# Designing a minibinder against a DUF6916 domain

How does a small helical protein cover a patch of exposed β-strands that is greasy in the middle and polar around the edge? That is the problem posed by this site on a DUF6916 domain-containing protein from Bacteroidota. Phenylalanine, valine and isoleucine side chains lie beside hydroxyls, carboxylates and open loop backbone. A binder has to bury the former without stripping water from the latter and leaving them unpaired.

Target sequence: MDITLLSADNFNSLLNAVFTIKFSEEIQLDAELISVTEFNSYSPLQRTPFSLVFRTQQKNEYYQQGIFTVIHPEEGNLELFLTPLGFDEAGMKYEAVFS

Starting binder, 92 residues: SKKIMRAAQDKSVDIVEDLMEEYRPELKEMSQEEADKFIRENVEIVAEQALRELGAEGMITEREFEILENTVHNMMLALFLNIKRGLFKKRQ

Co-folded model of the target and the binder:
């Protein structure tokens, strides 16, 4: 899937849906899409940038930033750069930025 | 390919770490508006720098350069936003 064609509206209907993040060939975790946020452009010639936040159920461990496959059961695979944002009471949050 | 994606990630992190070391005092003192200006002025420059360095080092072809443009821009923006939030930590 070509991520340059996606907008925040593509993900607004997927809030609270469960995705899978492949952190390695052996490690795959469910992650809930918990926010879709548009923000101000940092470039005059780009789409409105936005971020997605995914939350796993990890409580004590997390994976460092990297490019991981993010799988939606109906919409297919995305290769996204995810950065860890920190734990909340439900798990570890990861952000993907689209610009 | 996974190899060029990893190379792009490693190069992007290296460039951002060098930038943080160079501008660390200024970055810590910026207002929110100043940080946004810094990101606007630098994100495209450092994204292009990463791609040019990978090309000069023989790590990517001209075709792969084009494929990676948005990915590297997305990575750079994510890294800058985490600097702004105080989440990005320099490697020890």
């Amino acid at each position: 899937m070509d991520i340059t064609l996606l907008s925040a509206d593509n993900f607004n209907s997927l809030l609270n849906a469960v995705f899978t993040i492949k952190f390695s060939e052996e490690i795959q975790l469910d992650a809930e899409l918990i926010s879709v946020t548009e923000f101000n452009s940092y470039s005059p010639l780009q789409r409105t940038p936005f971020s997605l936040v995914f939350r796993t159920q990890q409580k004590n461990e997390y994976y460092q930033q990297g490019i991981f496959t993010v799988i939606h059961p109906e919409e297919g695979n995305l290769e996204l750069f995810l950065t860890p944002l920190g734990f909340d009471e439900a798990g570890m949050k990861y952000e993907a930025v689209f610009s | 390919s996974k190899k060029i994606m990893r190379a792009a990630q490693d190069k992007s992190v290296d460039i951002v770490e060098d930038l943080m070391e160079e501008y660390r005092p200024e970055l810590k003192e910026m207002s929110q508006e100043e940080a946004d200006k810094f990101i606007r002025e630098n994100v495209e420059i450092v994204a292009e720098q990463a791609l040019r360095e990978l090309g000069a080092e023989g790590m990517i072809t001209e075709r792969e350069f084009e494929i990676l443009e948005n990915t590297v821009h997305n990575m750079m923006l994510a890294l800058f936003l985490n600097i702004k939030r105080g989440l990005f930590k320099k490697r020890q």

The binder lays its third helix across the strands, with further contacts from the first two helices and the tail. Structures and outcomes alike are computational: a prediction, not an assay, decides each verdict. Each trial makes a change to the running best and is judged against it.

## 1. Arginine 85 to asparagine

Changing arginine 85 to asparagine, at the end of helix 3, is computed to be strongly unfavorable. Arg85 forms a salt bridge with the target's Glu95. Asparagine has neither the charge nor the reach to do the same, which probably accounts for the loss. The variant cannot be placed reliably on the target, so the contacts of Asn85 are unknown. Arg85 stays.

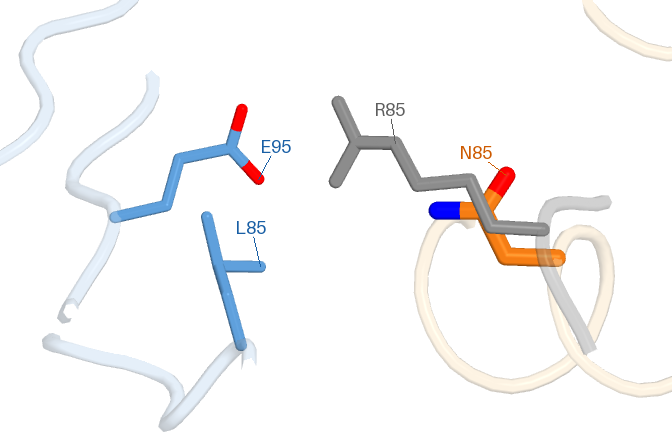
Arginine 85 to asparagine, with the old side chain in gray, the new one in orange, and the target's Leu85 and Glu95 in blue. In every panel, a dashed line is a polar contact in that particular model; a bond that most other predictions lack is treated as absent in the text.

## 2. Asparagine 82 to serine

Asparagine 82 to serine is expected to hurt badly. Asn82, on helix 3, hydrogen bonds to the target's Thr83, whereas serine only grazes that residue. Serine can form hydrogen bonds too, but its shorter side chain apparently cannot span this gap between helix and strand. The starting design remains the running best.

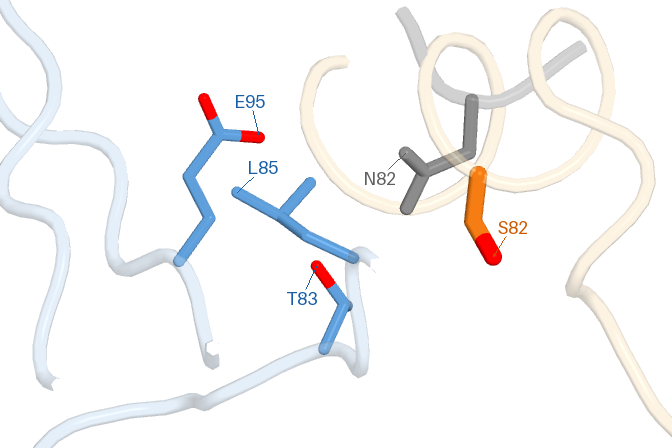
Asparagine 82 to serine, beside the target's Thr83, Leu85 and Glu95.

## 3. Isoleucine 39 to leucine

In helix 2, isoleucine 39 to leucine is computed to be highly unfavorable. Ile39 has no consistent contact with the target, while Leu39 rests against the target's Tyr42, and the binder's Gln9 gains contact with the target's Ile67. These added contacts do not explain the result. Moving the side chain's branch point might disturb packing between the binder's own helices, but that is a guess. Ile39 is retained.

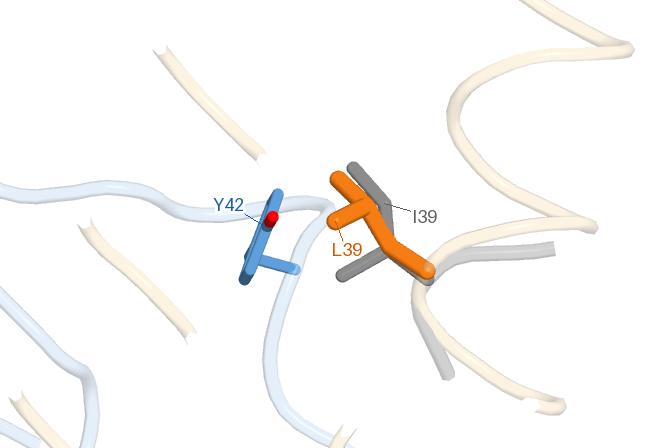
Isoleucine 39 to leucine, with the target's Tyr42.

## 4. Methionine 75 to isoleucine

Methionine 75 to isoleucine, in the middle of helix 3, is expected to help. Met75 lies against the target's Ile67 and Phe81, and Ile75 keeps only Phe81. Elsewhere, the binder's Arg40 gains a hydrogen bond to the backbone of target Ser41, the backbone of binder His73 bonds to target Ser99, and binder Leu77 meets target Pro49.

A shorter, less flexible hydrophobic side chain may let the helix settle better on the strands, so that the benefit appears at other positions. The Ile75 design becomes the running best.

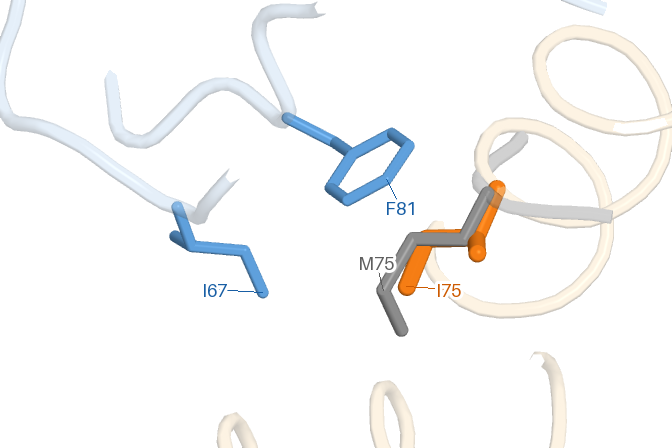
Methionine 75 to isoleucine, next to the target's Ile67 and Phe81.

## 5. Lysine 3 to glutamate

The change of lysine 3 to glutamate is computed to be neutral. Neither residue makes lasting contact with the target from this spot at the start of helix 1, which is probably why even a charge reversal is tolerated. It is not carried forward.

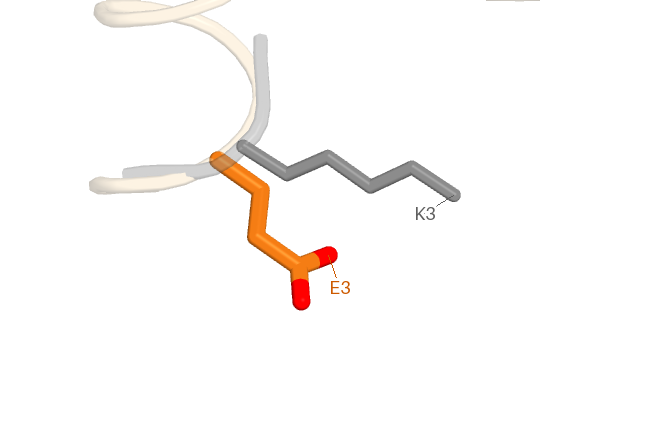
Lysine 3 to glutamate, with no target residue near enough to draw.

## 6. Asparagine 70 to serine

On helix 3, asparagine 70 to serine is expected to hurt. In the running best, Asn70 sits against the target's Thr4 and hydrogen bonds to its Gln46, Arg47 and Ser99 backbone. Ser70 merely brushes the target's Ile3 and Thr4. The binder's Asp36 and Ile39 also lose hold of target Tyr42, although its Gln9 and Leu87 gain packing.

An amide can both donate and accept hydrogen bonds at some distance from the helix, and serine seems too short to link these parts of the target. Asn70 stays.

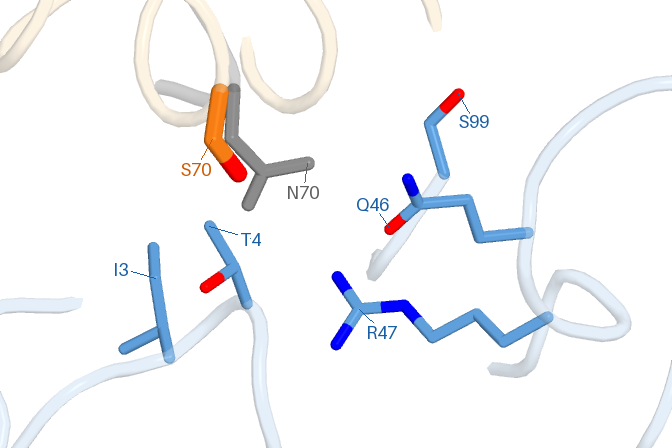
Asparagine 70 to serine, among the target's Ile3, Thr4, Gln46, Arg47 and Ser99.

## 7. Arginine 40 to glycine

Arginine 40 to glycine, in helix 2, is expected neither to help nor to hurt. Arg40 hydrogen bonds to the backbone of the target's Ser41 and leans on its Tyr42 and Pro44, while glycine hardly reaches Tyr42. The binder's His73 and Leu77 lose some contacts, but its Glu44 gains a hydrogen bond to target Ser43, and its Gln9 meets target Gly66 and Ile67. Either these gains compensate or the arginine contributes little. The running best is unchanged.

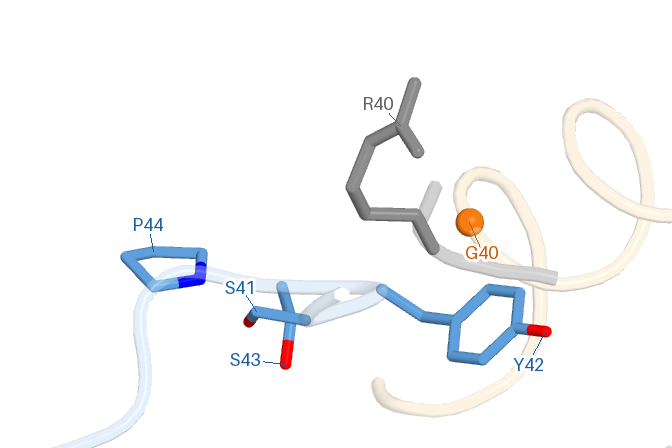
Arginine 40 to glycine, by the target's Ser41, Tyr42, Ser43 and Pro44.

## 8. Asparagine 74 to methionine

Changing asparagine 74 to methionine is computed to be unfavorable. From helix 3, Asn74 contacts the target's Val97 and Phe98 and hydrogen bonds to both the backbone and side chain of its Ser99. Methionine touches the target's Ile3, Phe98 and Ser99 but makes no such bonds, and the binder's Asn70 and His73 lose hydrogen bonds to Ser99 as well.

The likely lesson is that the target's last residue needs polar partners, and hydrophobic contact is a poor substitute. Asn74 is kept.

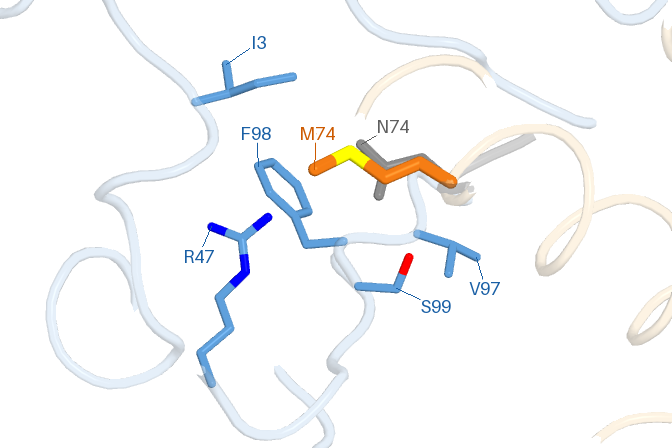
Asparagine 74 to methionine, with the target's Ile3, Arg47, Val97, Phe98 and Ser99.

## 9. Arginine 40 to leucine

Arginine 40 to leucine makes no appreciable computed difference. Leucine trades the arginine's contacts with the target's Ser41, Tyr42 and Pro44 for contact with its Pro49. The binder's Asp36 and Ile39 let go of target Tyr42, while its Leu77 and Leu87 pick up target Phe39 and Leu85, respectively. Helix 2 appears able to meet this loop in several comparable ways. The change is set aside.

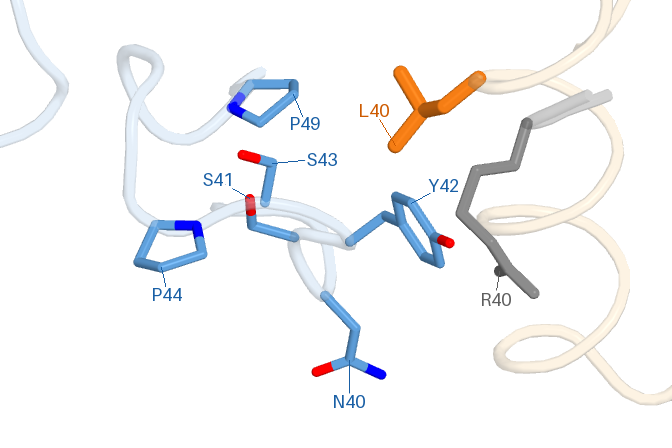
Arginine 40 to leucine, near the target's Asn40 through Pro44 and Pro49.

## 10. Arginine 40 to methionine

For arginine 40 to methionine, the computed effect is neutral. Methionine still lies against the target's Tyr42, but it gives up Pro44 and cannot supply the hydrogen bond to the Ser41 backbone. This suggests that neither that bond nor the positive charge matters much. The running best keeps Arg40.

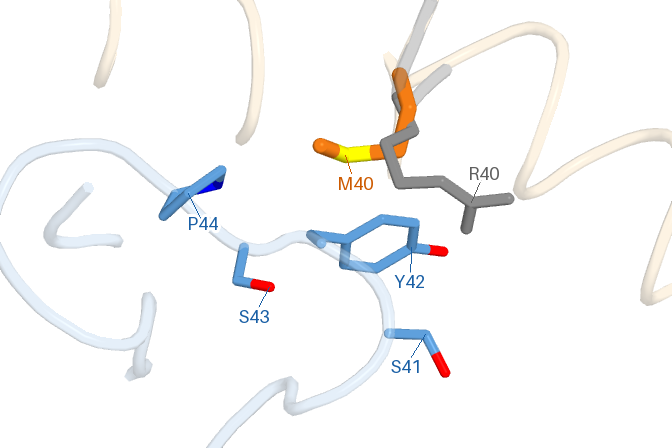
Arginine 40 to methionine, alongside the target's Ser41, Tyr42, Ser43 and Pro44.

## 11. Alanine 56 to phenylalanine

Alanine 56 to phenylalanine is computed to be favorable. The position is in the loop between helices 2 and 3, and neither side chain has a stable contact with the target. The binder does, however, shift on the site. Its Arg6 now lies against the target's Ile67, hydrogen bonds to that residue's backbone and forms a salt bridge with target Glu79. In exchange, binder Met5 leaves target Ile67, binder Gln9 leaves target Phe81, and binder Asp36 loses a hydrogen bond to target Tyr42.

The effect looks indirect. The large ring may alter how the binder's helices sit together and so present helix 1 differently, though the contacts do not establish this. Phe56 joins Ile75 in the running best.

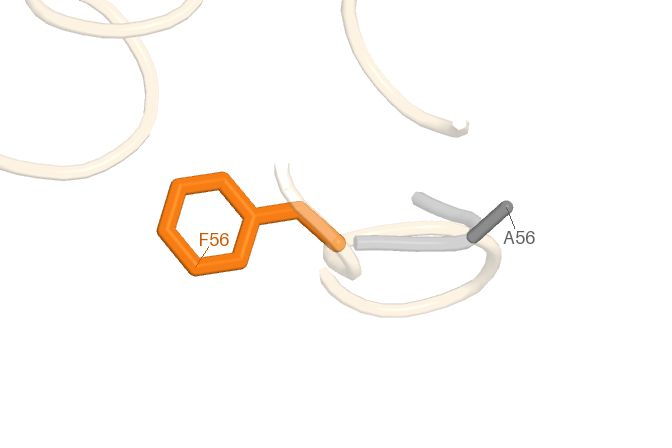
Alanine 56 to phenylalanine, with the old binder laid onto the new pose and no target residue close enough to draw.

## 12. Aspartate 10 to asparagine

In helix 1, aspartate 10 to asparagine is expected to have little effect. Both side chains only skim the target's Ile67, so the charge probably has no important partner there. In the binder's tail, Arg91 exchanges a hydrogen bond to the backbone of target Gln65 for simple packing against that residue. Asp10 stays.

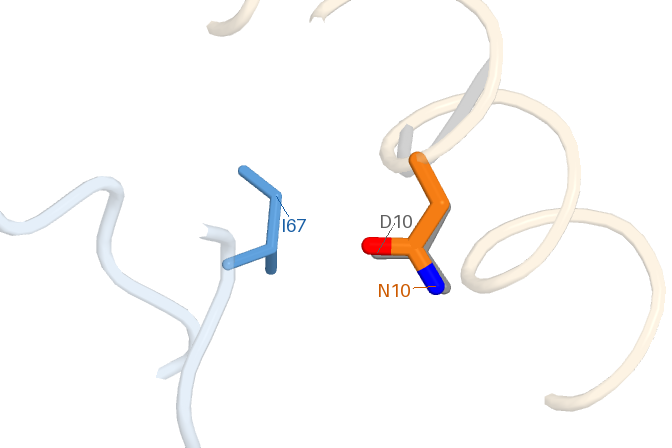
Aspartate 10 to asparagine, near the target's Ile67.

## 13. Alanine 78 to isoleucine

Alanine 78 to isoleucine is computed to be neither favorable nor unfavorable. Ala78 faces the target's Phe81 and Val97 from helix 3. Isoleucine keeps those contacts and extends to the target's Thr83, Glu95 and Ala96, while the binder's Gln32 and His73 lose some packing. There is evidently room for more bulk, but the added surface partly meets polar residues, which may offer little reward. The alanine is retained.

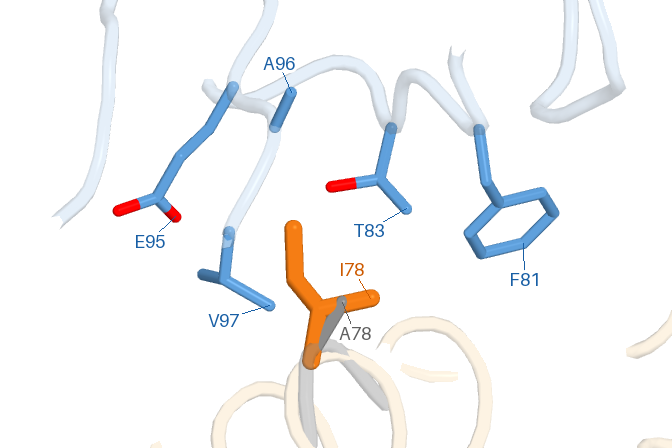
Alanine 78 to isoleucine, with the target's Phe81, Thr83, Glu95, Ala96 and Val97.

## 14. Asparagine 74 to glutamine

Asparagine 74 to glutamine is expected to leave the design about level. Glutamine preserves the contacts with the target's Val97 and Phe98 and the hydrogen bond to its Ser99 backbone. It loses the bond to the Ser99 side chain but finds target Arg47. Since methionine, of similar length, is unfavorable here, the amide seems to matter more than the exact reach. The running best keeps Asn74.

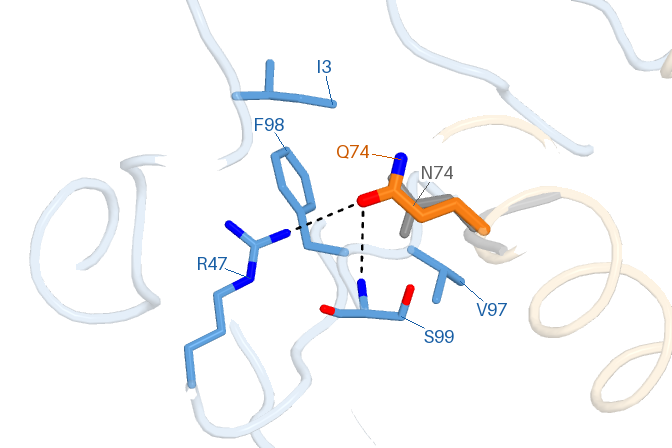
Asparagine 74 to glutamine, among the target's Ile3, Arg47, Val97, Phe98 and Ser99.

## 15. Valine 72 to isoleucine

Changing valine 72 to isoleucine is computed to be inconsequential. Although it is on helix 3, this position does not consistently touch the target with either side chain, and the binder presumably absorbs the extra carbon. The change is not adopted.

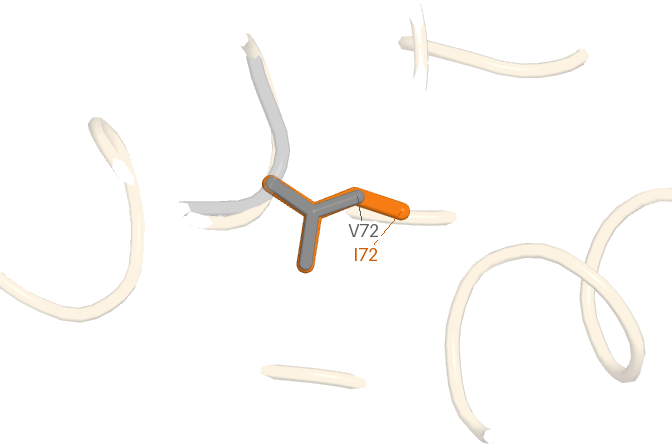
Valine 72 to isoleucine, with no target residue within drawing range.

## 16. Arginine 40 to glutamate

Arginine 40 to glutamate is expected to make no real difference. In the current pose Arg40 simply rests on the target's Tyr42, and glutamate does likewise. The binder's Asn70 regains its hydrogen bond to the target's Ser99 backbone, without evident benefit. With glycine, leucine, methionine and glutamate all tolerated, position 40 appears indifferent to both size and charge. Arg40 remains.

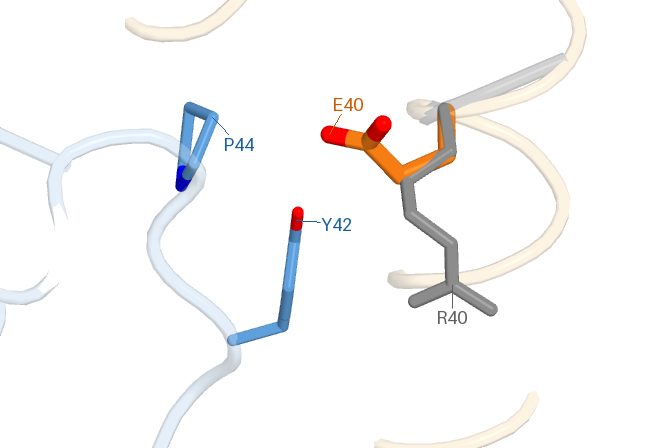
Arginine 40 to glutamate, beside the target's Tyr42 and Pro44.

## 17. Aspartate 36 to leucine

On helix 2, aspartate 36 to leucine is computed to be neutral. Asp36 hydrogen bonds to the target's Ser41 and Tyr42 backbone and also lies against Tyr42. Leucine keeps only the packing. The binder's Gln32 and Arg40 lose their contacts with this loop, while its Asn70 bonds to the target's Ser99 backbone and its Leu81 meets target Phe39. Hydrogen bonds at an exposed edge compete with water, which may be why these are dispensable. Asp36 stays.

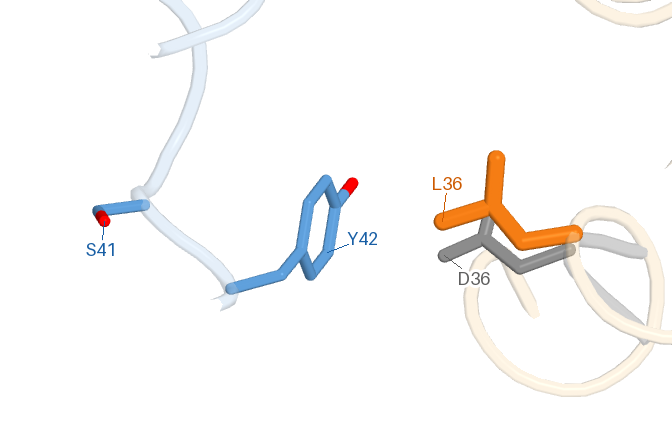
Aspartate 36 to leucine, with the target's Ser41 and Tyr42.

## The resulting design

The best design overall carries methionine 75 to isoleucine and alanine 56 to phenylalanine. It is computed to be far more favorable than the start, and its interface is predicted with confidence.

Final sequence: SKKIMRAAQDKSVDIVEDLMEEYRPELKEMSQEEADKFIRENVEIVAEQALRELGFEGMITEREFEILENTVHNIMLALFLNIKRGLFKKRQ

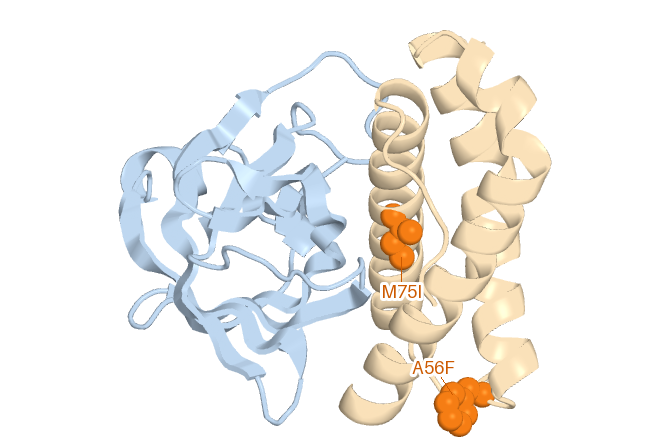
The whole final complex, with the target in pale blue, the binder in pale orange and the side chains that differ from the start as orange spheres.

## What this target wants from a binder

The predictions favor a helix with a hydrophobic center and polar anchors on either side. The binder's Ile75, Leu77, Ala78 and Leu79 cover the target's Phe39, Phe81 and Val97. Isoleucine is preferred to methionine at 75, while extra bulk at 78 earns nothing.

On one side, the predictions favor amides at binder positions 70 and 74, near the target's Thr4 and Ser99, with either asparagine or glutamine at 74. On the other, they favor binder Asn82 opposite target Thr83 and binder Arg85 opposite target Glu95. They argue against shortening 70 or 82 to serine, putting methionine at 74, or replacing Arg85 with a short neutral residue.

Binder positions 36 and 40 touch the target's Tyr42 loop yet tolerate every replacement tried. Positions with little direct contact can matter more. The predictions favor keeping isoleucine over leucine at 39, and they favor phenylalanine at 56, which comes with a pose that brings the binder's Arg6 to the target's Ile67 and Glu79.